User: The target is an HPr family phosphocarrier protein from a Rhodobiaceae bacterium.

Target sequence: MKIMNEKILTELEIINEKGLHARASKKLVECANLFESDIKIGMIYNNEDQDVSCREIMDLMMLGANYGKKVRLSIVGPDARRAFKAIKELFNNQFYE

Starting minibinder: ESELEKQFRRVLKKFDPEVQEALEALYRVFSKSGADKKLRQFLRNAAEAAEIFDDPELFRKSVRKYVRRRGVDYEEYEKAIEKR

Modelled complex:
Amino acid sequence: MKIMNEKILTELEIINEKGLHARASKKLVECANLFESDIKIGMIYNNEDQDVSCREIMDLMMLGANYGKKVRLSIVGPDARRAFKAIKELFNNQFYE
Amino acid sequence: ESELEKQFRRVLKKFDPEVQEALEALYRVFSKSGADKKLRQFLRNAAEAAEIFDDPELFRKSVRKYVRRRGVDYEEYEKAIEKR
């Protein structure tokens, strides 16, 4: 049986004051772990080969995604649309902080 | 001793020994590669990092995983220190 993979490549803006600090990064990891898709994030100004997994909290914390910055979000997998919806909700709600 | 190193050592003293070992490993990796910007970012997050890792062993494992992914430099550094 073959499952159709979806692919999403988009930009998100960091609108919470502290950016992807430790607590926000933990929430993003917890969200990403609900899905099977490969979820990567990186700074818009970096090449895509610099993007990191949203399942690796230390990589997220060290990304430098501060308030006002834009990030590239890449999601590939069978539940990519559901994952994007959840992640976009997190960003738009400032990681519920 | 630089101001960044002094700040790092003040932050380091707040943590359990397992966390201290992990933070020391990160410091070595970033200092060796000249990644002062990443180290400053980490230090700004350090107090919150301690809060979200209730379990020092979980934090240590997370840091080890991160260092391993960048690991050629870390392993070479540790080998060089041991051979002296």

Model: Every structure and effect on binding here is a model's prediction, presumably a reasonable guess but never a measurement.

User: Does E48R+I52K lose or gain affinity relative to the starting design?

Model: It is predicted to lose affinity, so the start remains the incumbent. The binder's E48 originally lies against target H21, and I52 against target A22, R23 and K26. The variant cannot be placed with confidence. The positive charge added near R23 and K26 may be repelled.

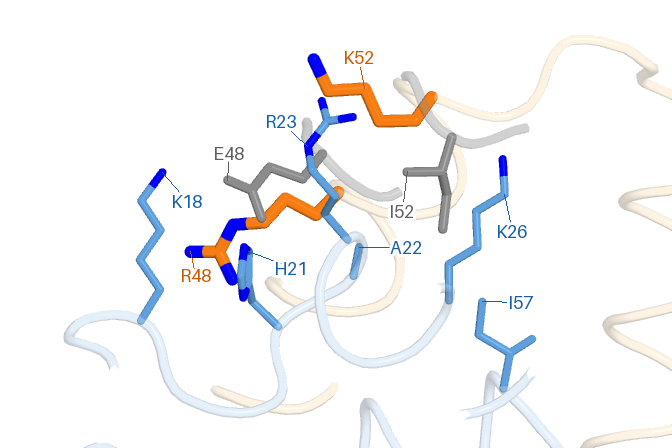
I52K and E48R, laid onto the earlier pose near target H21, A22, R23 and K26, with old side chains gray, new ones orange and target residues blue. In every panel, a dashed line is a polar contact in that particular model; the description keeps to bonds found in a majority of the models.

User: What does Q41R+I52E+F53L do to recognition of the target?

Model: Predicted recognition improves greatly, and this becomes the incumbent. The binder shifts its pose. Where Q41 only grazed target M61, R41 rests on target M62 and hydrogen-bonds to its backbone. E52 keeps contact with target A22 and adds a hydrogen bond to the R23 backbone, while L53 trades F53's contact with target I57 for A22, R23 and K26. An acid plausibly suits this basic patch, though the three mutations share the credit.

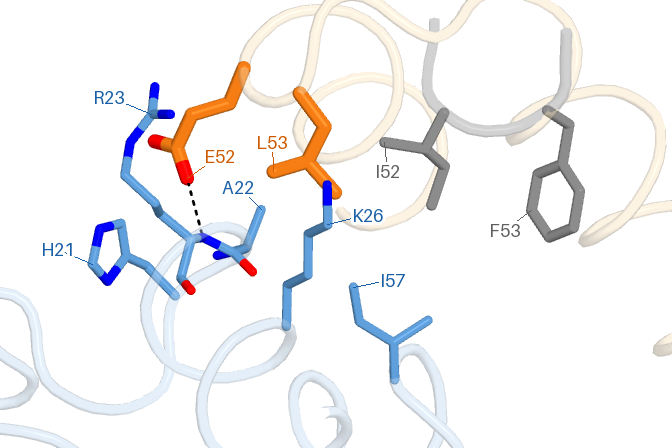
I52E and F53L near target A22, R23, K26 and I57, with the old binder laid onto the new pose.

User: Would E48F+A49L strengthen the binder's grip?

Model: No, the modelled grip is much weaker. F48 scarcely reaches target A22, and L49 merely keeps alanine's contact with target M61. Meanwhile the binder's R41 loses its backbone hydrogen bond and E52 leaves target A22. The added bulk may keep this helix from seating properly.

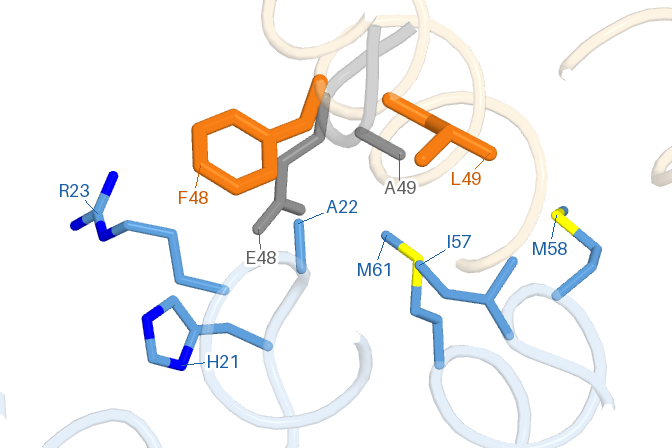
A49L and E48F beside target H21, A22 and M61.

User: Is R41L+E52H a gain or a loss for binding?

Model: A predicted loss. L41 still touches target M62, but leucine's side chain cannot donate arginine's hydrogen bond. H52 has no stable contact where glutamate engaged target A22 and R23, and the pose moves. Losing either backbone anchor could be responsible.

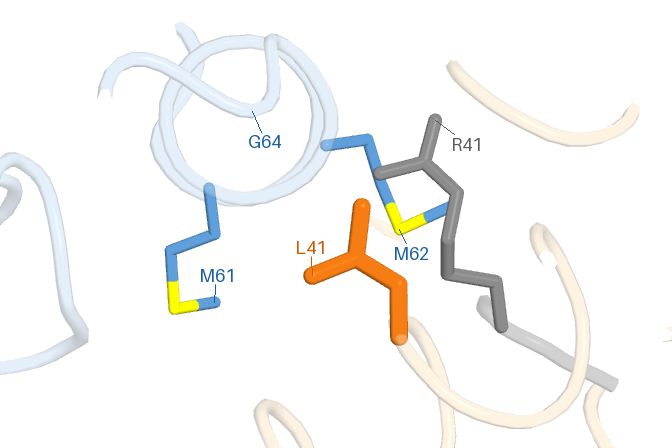
R41L beside target M61, M62 and G64.

User: Predict the effect of F42M+N45T+E48V+E52K on complex formation.

Model: Complex formation is predicted to be disfavoured. In a shifted pose, M42 keeps target M62 but loses phenylalanine's contact with M58. T45 adds target M62 to M61, and V48 makes no lasting contact. K52 gives up the backbone hydrogen bond and puts a positive charge beside target R23, a likely source of repulsion.

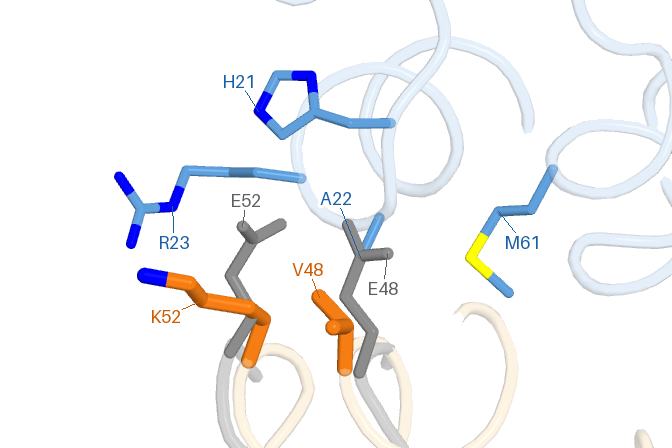
E52K and E48V near target H21, A22, R23 and M61.

User: How does N45V+L58E+K65R+Y66F affect the thermodynamic favourability of binding?

Model: It goes up sharply in the prediction, making this the incumbent. N45 touched only target M61, whereas V45 nestles among M58, M61 and M62. F66 lies against target M58, D59 and M62, where tyrosine had no stable contact. R65 keeps the salt bridge to target E56 and packs against it, and the binder's E58 only skims the surface. Binder E48 and E52 also gain hydrogen bonds to the target's A22 backbone and H21, respectively. Nonpolar side chains probably suit the methionine cluster, but no mutation is isolated.

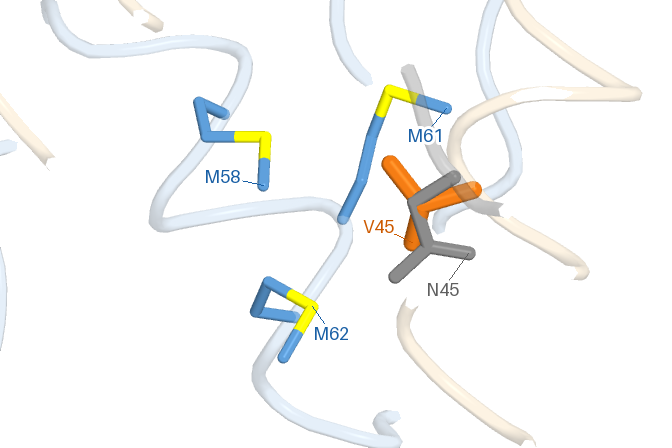
N45V among target M58, M61 and M62.

User: Does R41L+E52P+L53A+F66W lose or gain affinity against the incumbent?

Model: It is expected to lose a great deal, and no reliable pose emerges. The mutations replace R41 on target M62 and G64, E52 with its hydrogen bonds to H21, A22 and R23, L53 on A22, K26 and I57, and F66 on M58, D59 and M62. Proline may also distort the helix, but too much changes to assign blame.

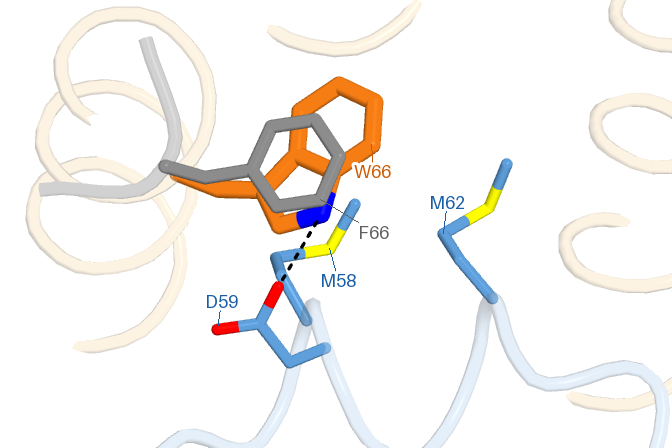
F66W with target M58, D59 and M62.

User: How well does the binder recognise the target with E48L+E52P?

Model: Predicted recognition suffers badly. Both glutamates touched target H21 and hydrogen-bonded to the A22 backbone, with E52 also bonding to H21 and the R23 backbone. Now L48 only brushes target K18, and P52 has no stable partner. Neither side chain can accept a hydrogen bond, which probably leaves this end unanchored.

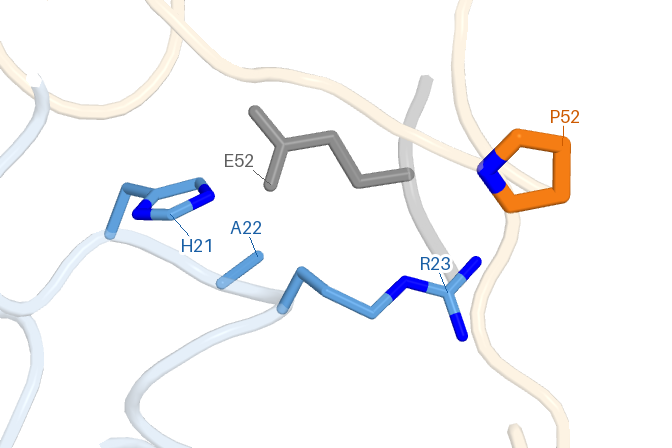
E52P near target H21, A22 and R23.

User: Would F30Q+V45L+F66I+R69M tighten the grip?

Model: No, it is predicted to weaken greatly, with no trustworthy pose. In the incumbent, binder F30, V45 and F66 all meet target M62, and R69 forms salt bridges with target E56 and D59. Reshaping the nonpolar cluster while removing that charge presumably spoils the fit.

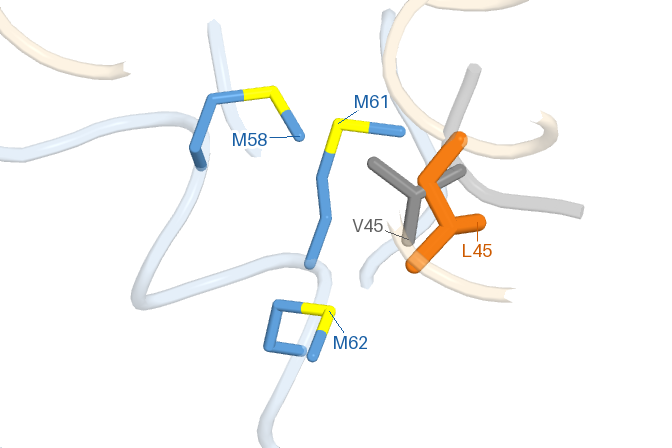
V45L with target M58, M61 and M62.

User: In your view, is F30L+E52Y+S62V+F66K a gain or a loss?

Model: A large predicted loss, with the binder sitting in a different pose. L30 and K66 lose the phenylalanines' contacts with target M62, and Y52 trades glutamate's hydrogen bonds for a glancing touch on target K26. The binder's S62 hydrogen-bonded to target E56 and the backbone of I57 and M58, whereas V62 holds nothing. Polar anchors and nonpolar packing go together, so either may matter.

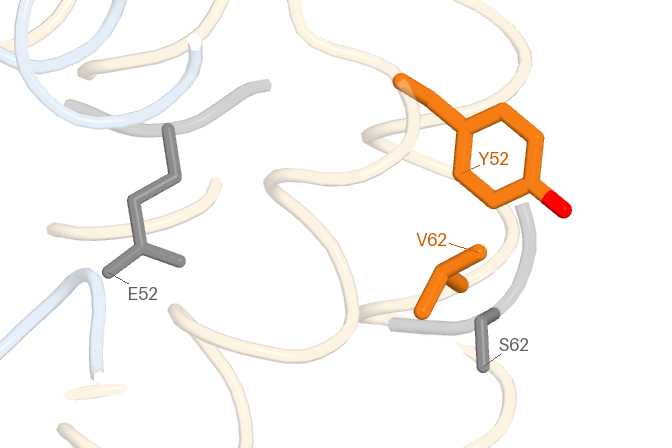
E52Y and S62V, with the old binder laid onto the new pose and no target residue close enough to draw.

User: What do you predict for complex formation with E48S+V67G?

Model: It is predicted to be favoured, and this design becomes the incumbent. S48 gives up glutamate's packing on target H21 and M61 but keeps the hydrogen bond to the A22 backbone. Binder position 67 has no stable target contact before or after. A small polar residue may make that bond more economically, but the contacts do not really explain the gain.

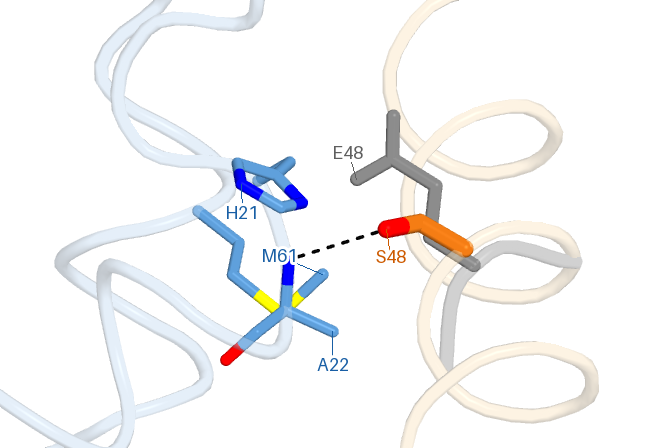
E48S beside target H21, A22 and M61.

User: What happens to the favourability of binding with S62L+R69H?

Model: It falls steeply in the model. The binder's L62 leans on target I57 and M58 but cannot make serine's hydrogen bonds to their backbone or to E56. H69 touches target E56 and loses arginine's salt bridge to D59. Binder S48 also loses its hydrogen bond. Extra packing seems a poor substitute for these polar links.

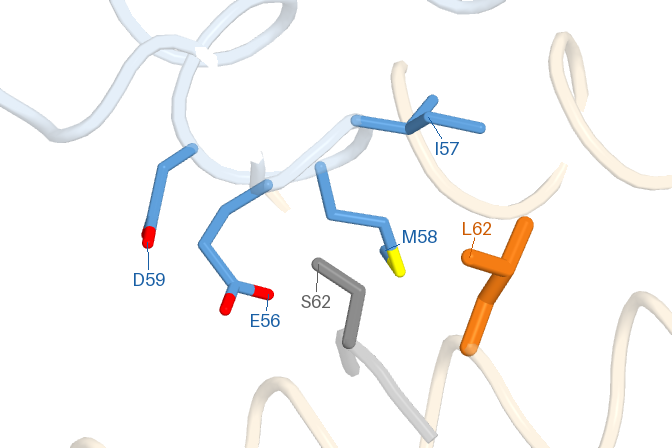
S62L near target E56, I57, M58 and D59.

User: Does affinity rise or fall with F30H+R41Y+E52L+R69T?

Model: Predicted affinity falls a long way, and the placement is uncertain. The design removes F30's packing on target M62, R41's hydrogen bond to that residue's backbone, E52's bonds to target H21, A22 and R23, and R69's salt bridge to target D59. Their separate costs cannot be told apart.

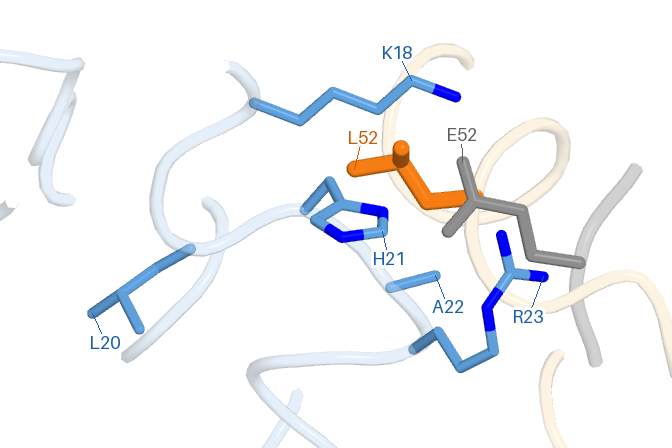
E52L, laid onto the earlier pose near target H21, A22 and R23.

User: How does F30R+A49V+S62H+R65K affect recognition?

Model: Recognition is predicted to suffer severely. R30 loses phenylalanine's contact with target M62, and the binder's H62 touches target I57 without serine's hydrogen bonds. V49 gains packing on target I57 and M58, and K65 preserves the salt bridge to E56. That makes binder positions 30 and 62 the likelier culprits, though the larger residue at 49 may contribute.

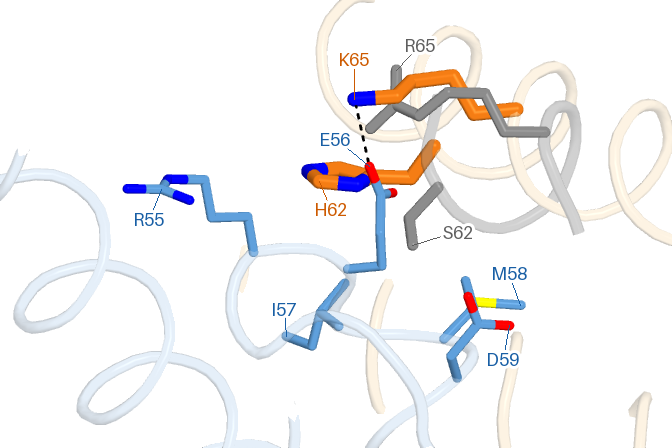
S62H and R65K near target E56, I57 and M58.

User: Would L53E+S62R give a stronger grip?

Model: No, the computed grip is far weaker. E53 loses leucine's contacts with target A22, K26 and I57, and forms no salt bridge with that lysine. The binder's R62 barely reaches target I57 and M58, and serine's hydrogen bonds are gone. Although target E56 and D59 are acidic, this spot seems to need a small hydroxyl more than a positive charge.

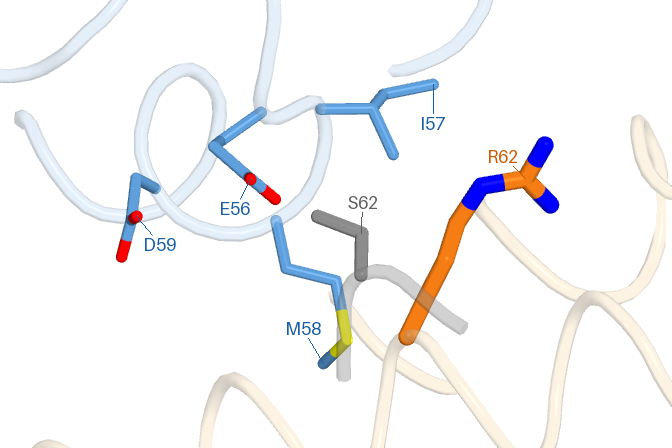
S62R near target E56, I57, M58 and D59.

User: Is L26A+R41M+E58V+R65Y a gain or a loss?

Model: A large loss, according to the prediction. M41 stays on target M62 but loses the backbone hydrogen bond and the G64 contact. Y65 rests on target E56 without a salt bridge. The binder's A26 loses a faint touch on target M58, while its V58 packs more closely on target I57. The missing polar links may contribute, though the contacts change modestly for so large a drop.

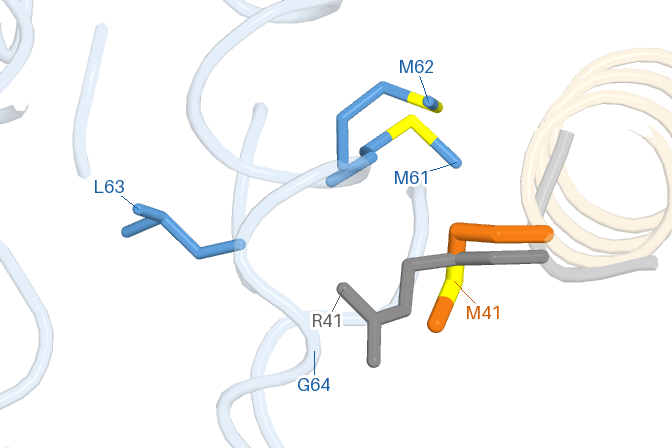
R41M beside target M61, M62, L63 and G64.

User: Predict how R70N+R84Q affects complex formation.

Model: It is predicted to be essentially unaffected, so the incumbent stays. Neither binder position holds a steady target contact before or after, which probably explains the tolerance. Binder F59 loses contact with target I57 at no evident cost.

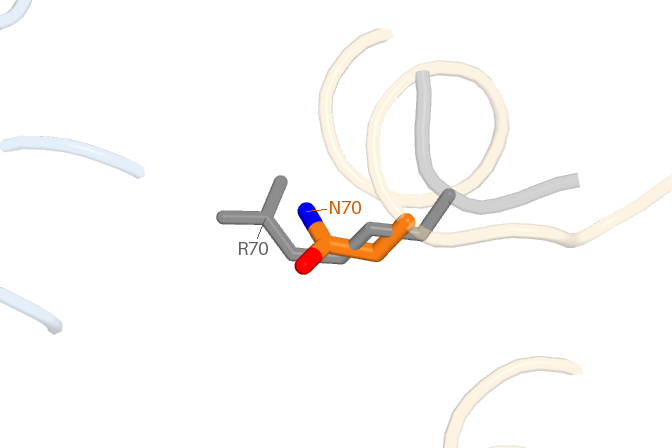
R70N, with no target residue close enough to draw.

User: How is the favourability of binding affected by L53I+R65F?

Model: It is about unchanged in the model, and the incumbent stays. I53 keeps target A22 but lets go of K26 and I57. F65 lies against target E56 without arginine's salt bridge. Binder D54 and E58 form new salt bridges with target K26, which may compensate. The bridge from position 65 thus looks dispensable, at least in this setting.

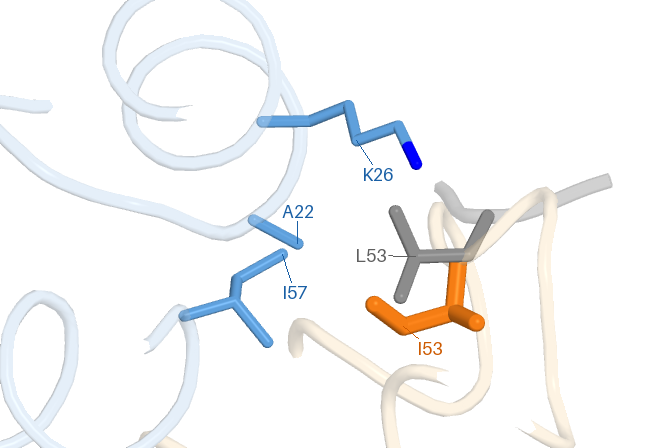
L53I near target A22, K26 and I57.

User: Which design is best overall, and what does this target want from a binder?

Model: The best carries Q41R+N45V+E48S+I52E+F53L+L58E+K65R+Y66F+V67G. It is predicted to bind far better than the start, with a confidently modelled interface.

Its sequence: ESELEKQFRRVLKKFDPEVQEALEALYRVFSKSGADKKLRRFLRVAASAAEELDDPEEFRKSVRRFGRRRGVDYEEYEKAIEKR

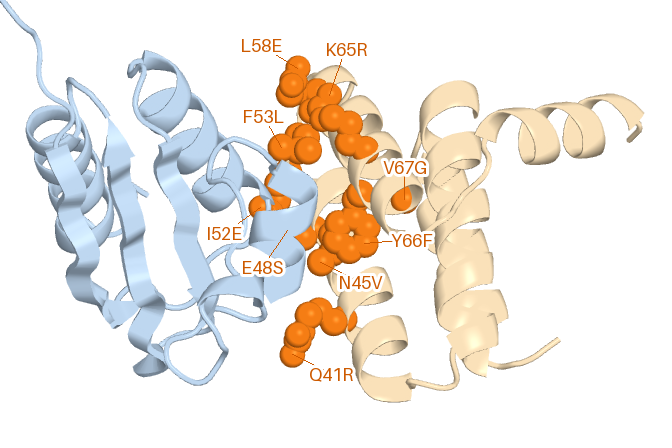
The whole final complex, with the target pale blue, the binder pale orange and side chains that differ from the start as orange spheres.

The predictions favor a nonpolar centre held by hydrogen bonds to the target's backbone, though mutations always come in groups, so each position's role is an inference. Binder F30, F42, V45, F59, V63 and F66 cover the target's patch of I57, M58, M61 and M62, with phenylalanine preferred at 30 and 66 and compact valine at 45.

Around that centre, the predictions favor arginine at binder position 41 for the target's M62 backbone, serine at 48 for the A22 backbone, and glutamate at 52 for H21 and the A22 and R23 backbone. Binder position 62 suits serine, whose small hydroxyl reaches target E56 and the I57 and M58 backbone. Leucine, or perhaps isoleucine, suits binder position 53 against target A22, and R69 pairs with target D59. Binder position 65 is more forgiving, and 70 and 84 appear tolerant.

The predictions argue against positive charge at binder position 52 near target R23, bulky nonpolar residues at 48, and anything larger than alanine at 49 or serine at 62. Every design that replaces binder R41, E52 or S62 is predicted to bind worse, so those hydrogen-bonding side chains look worth keeping.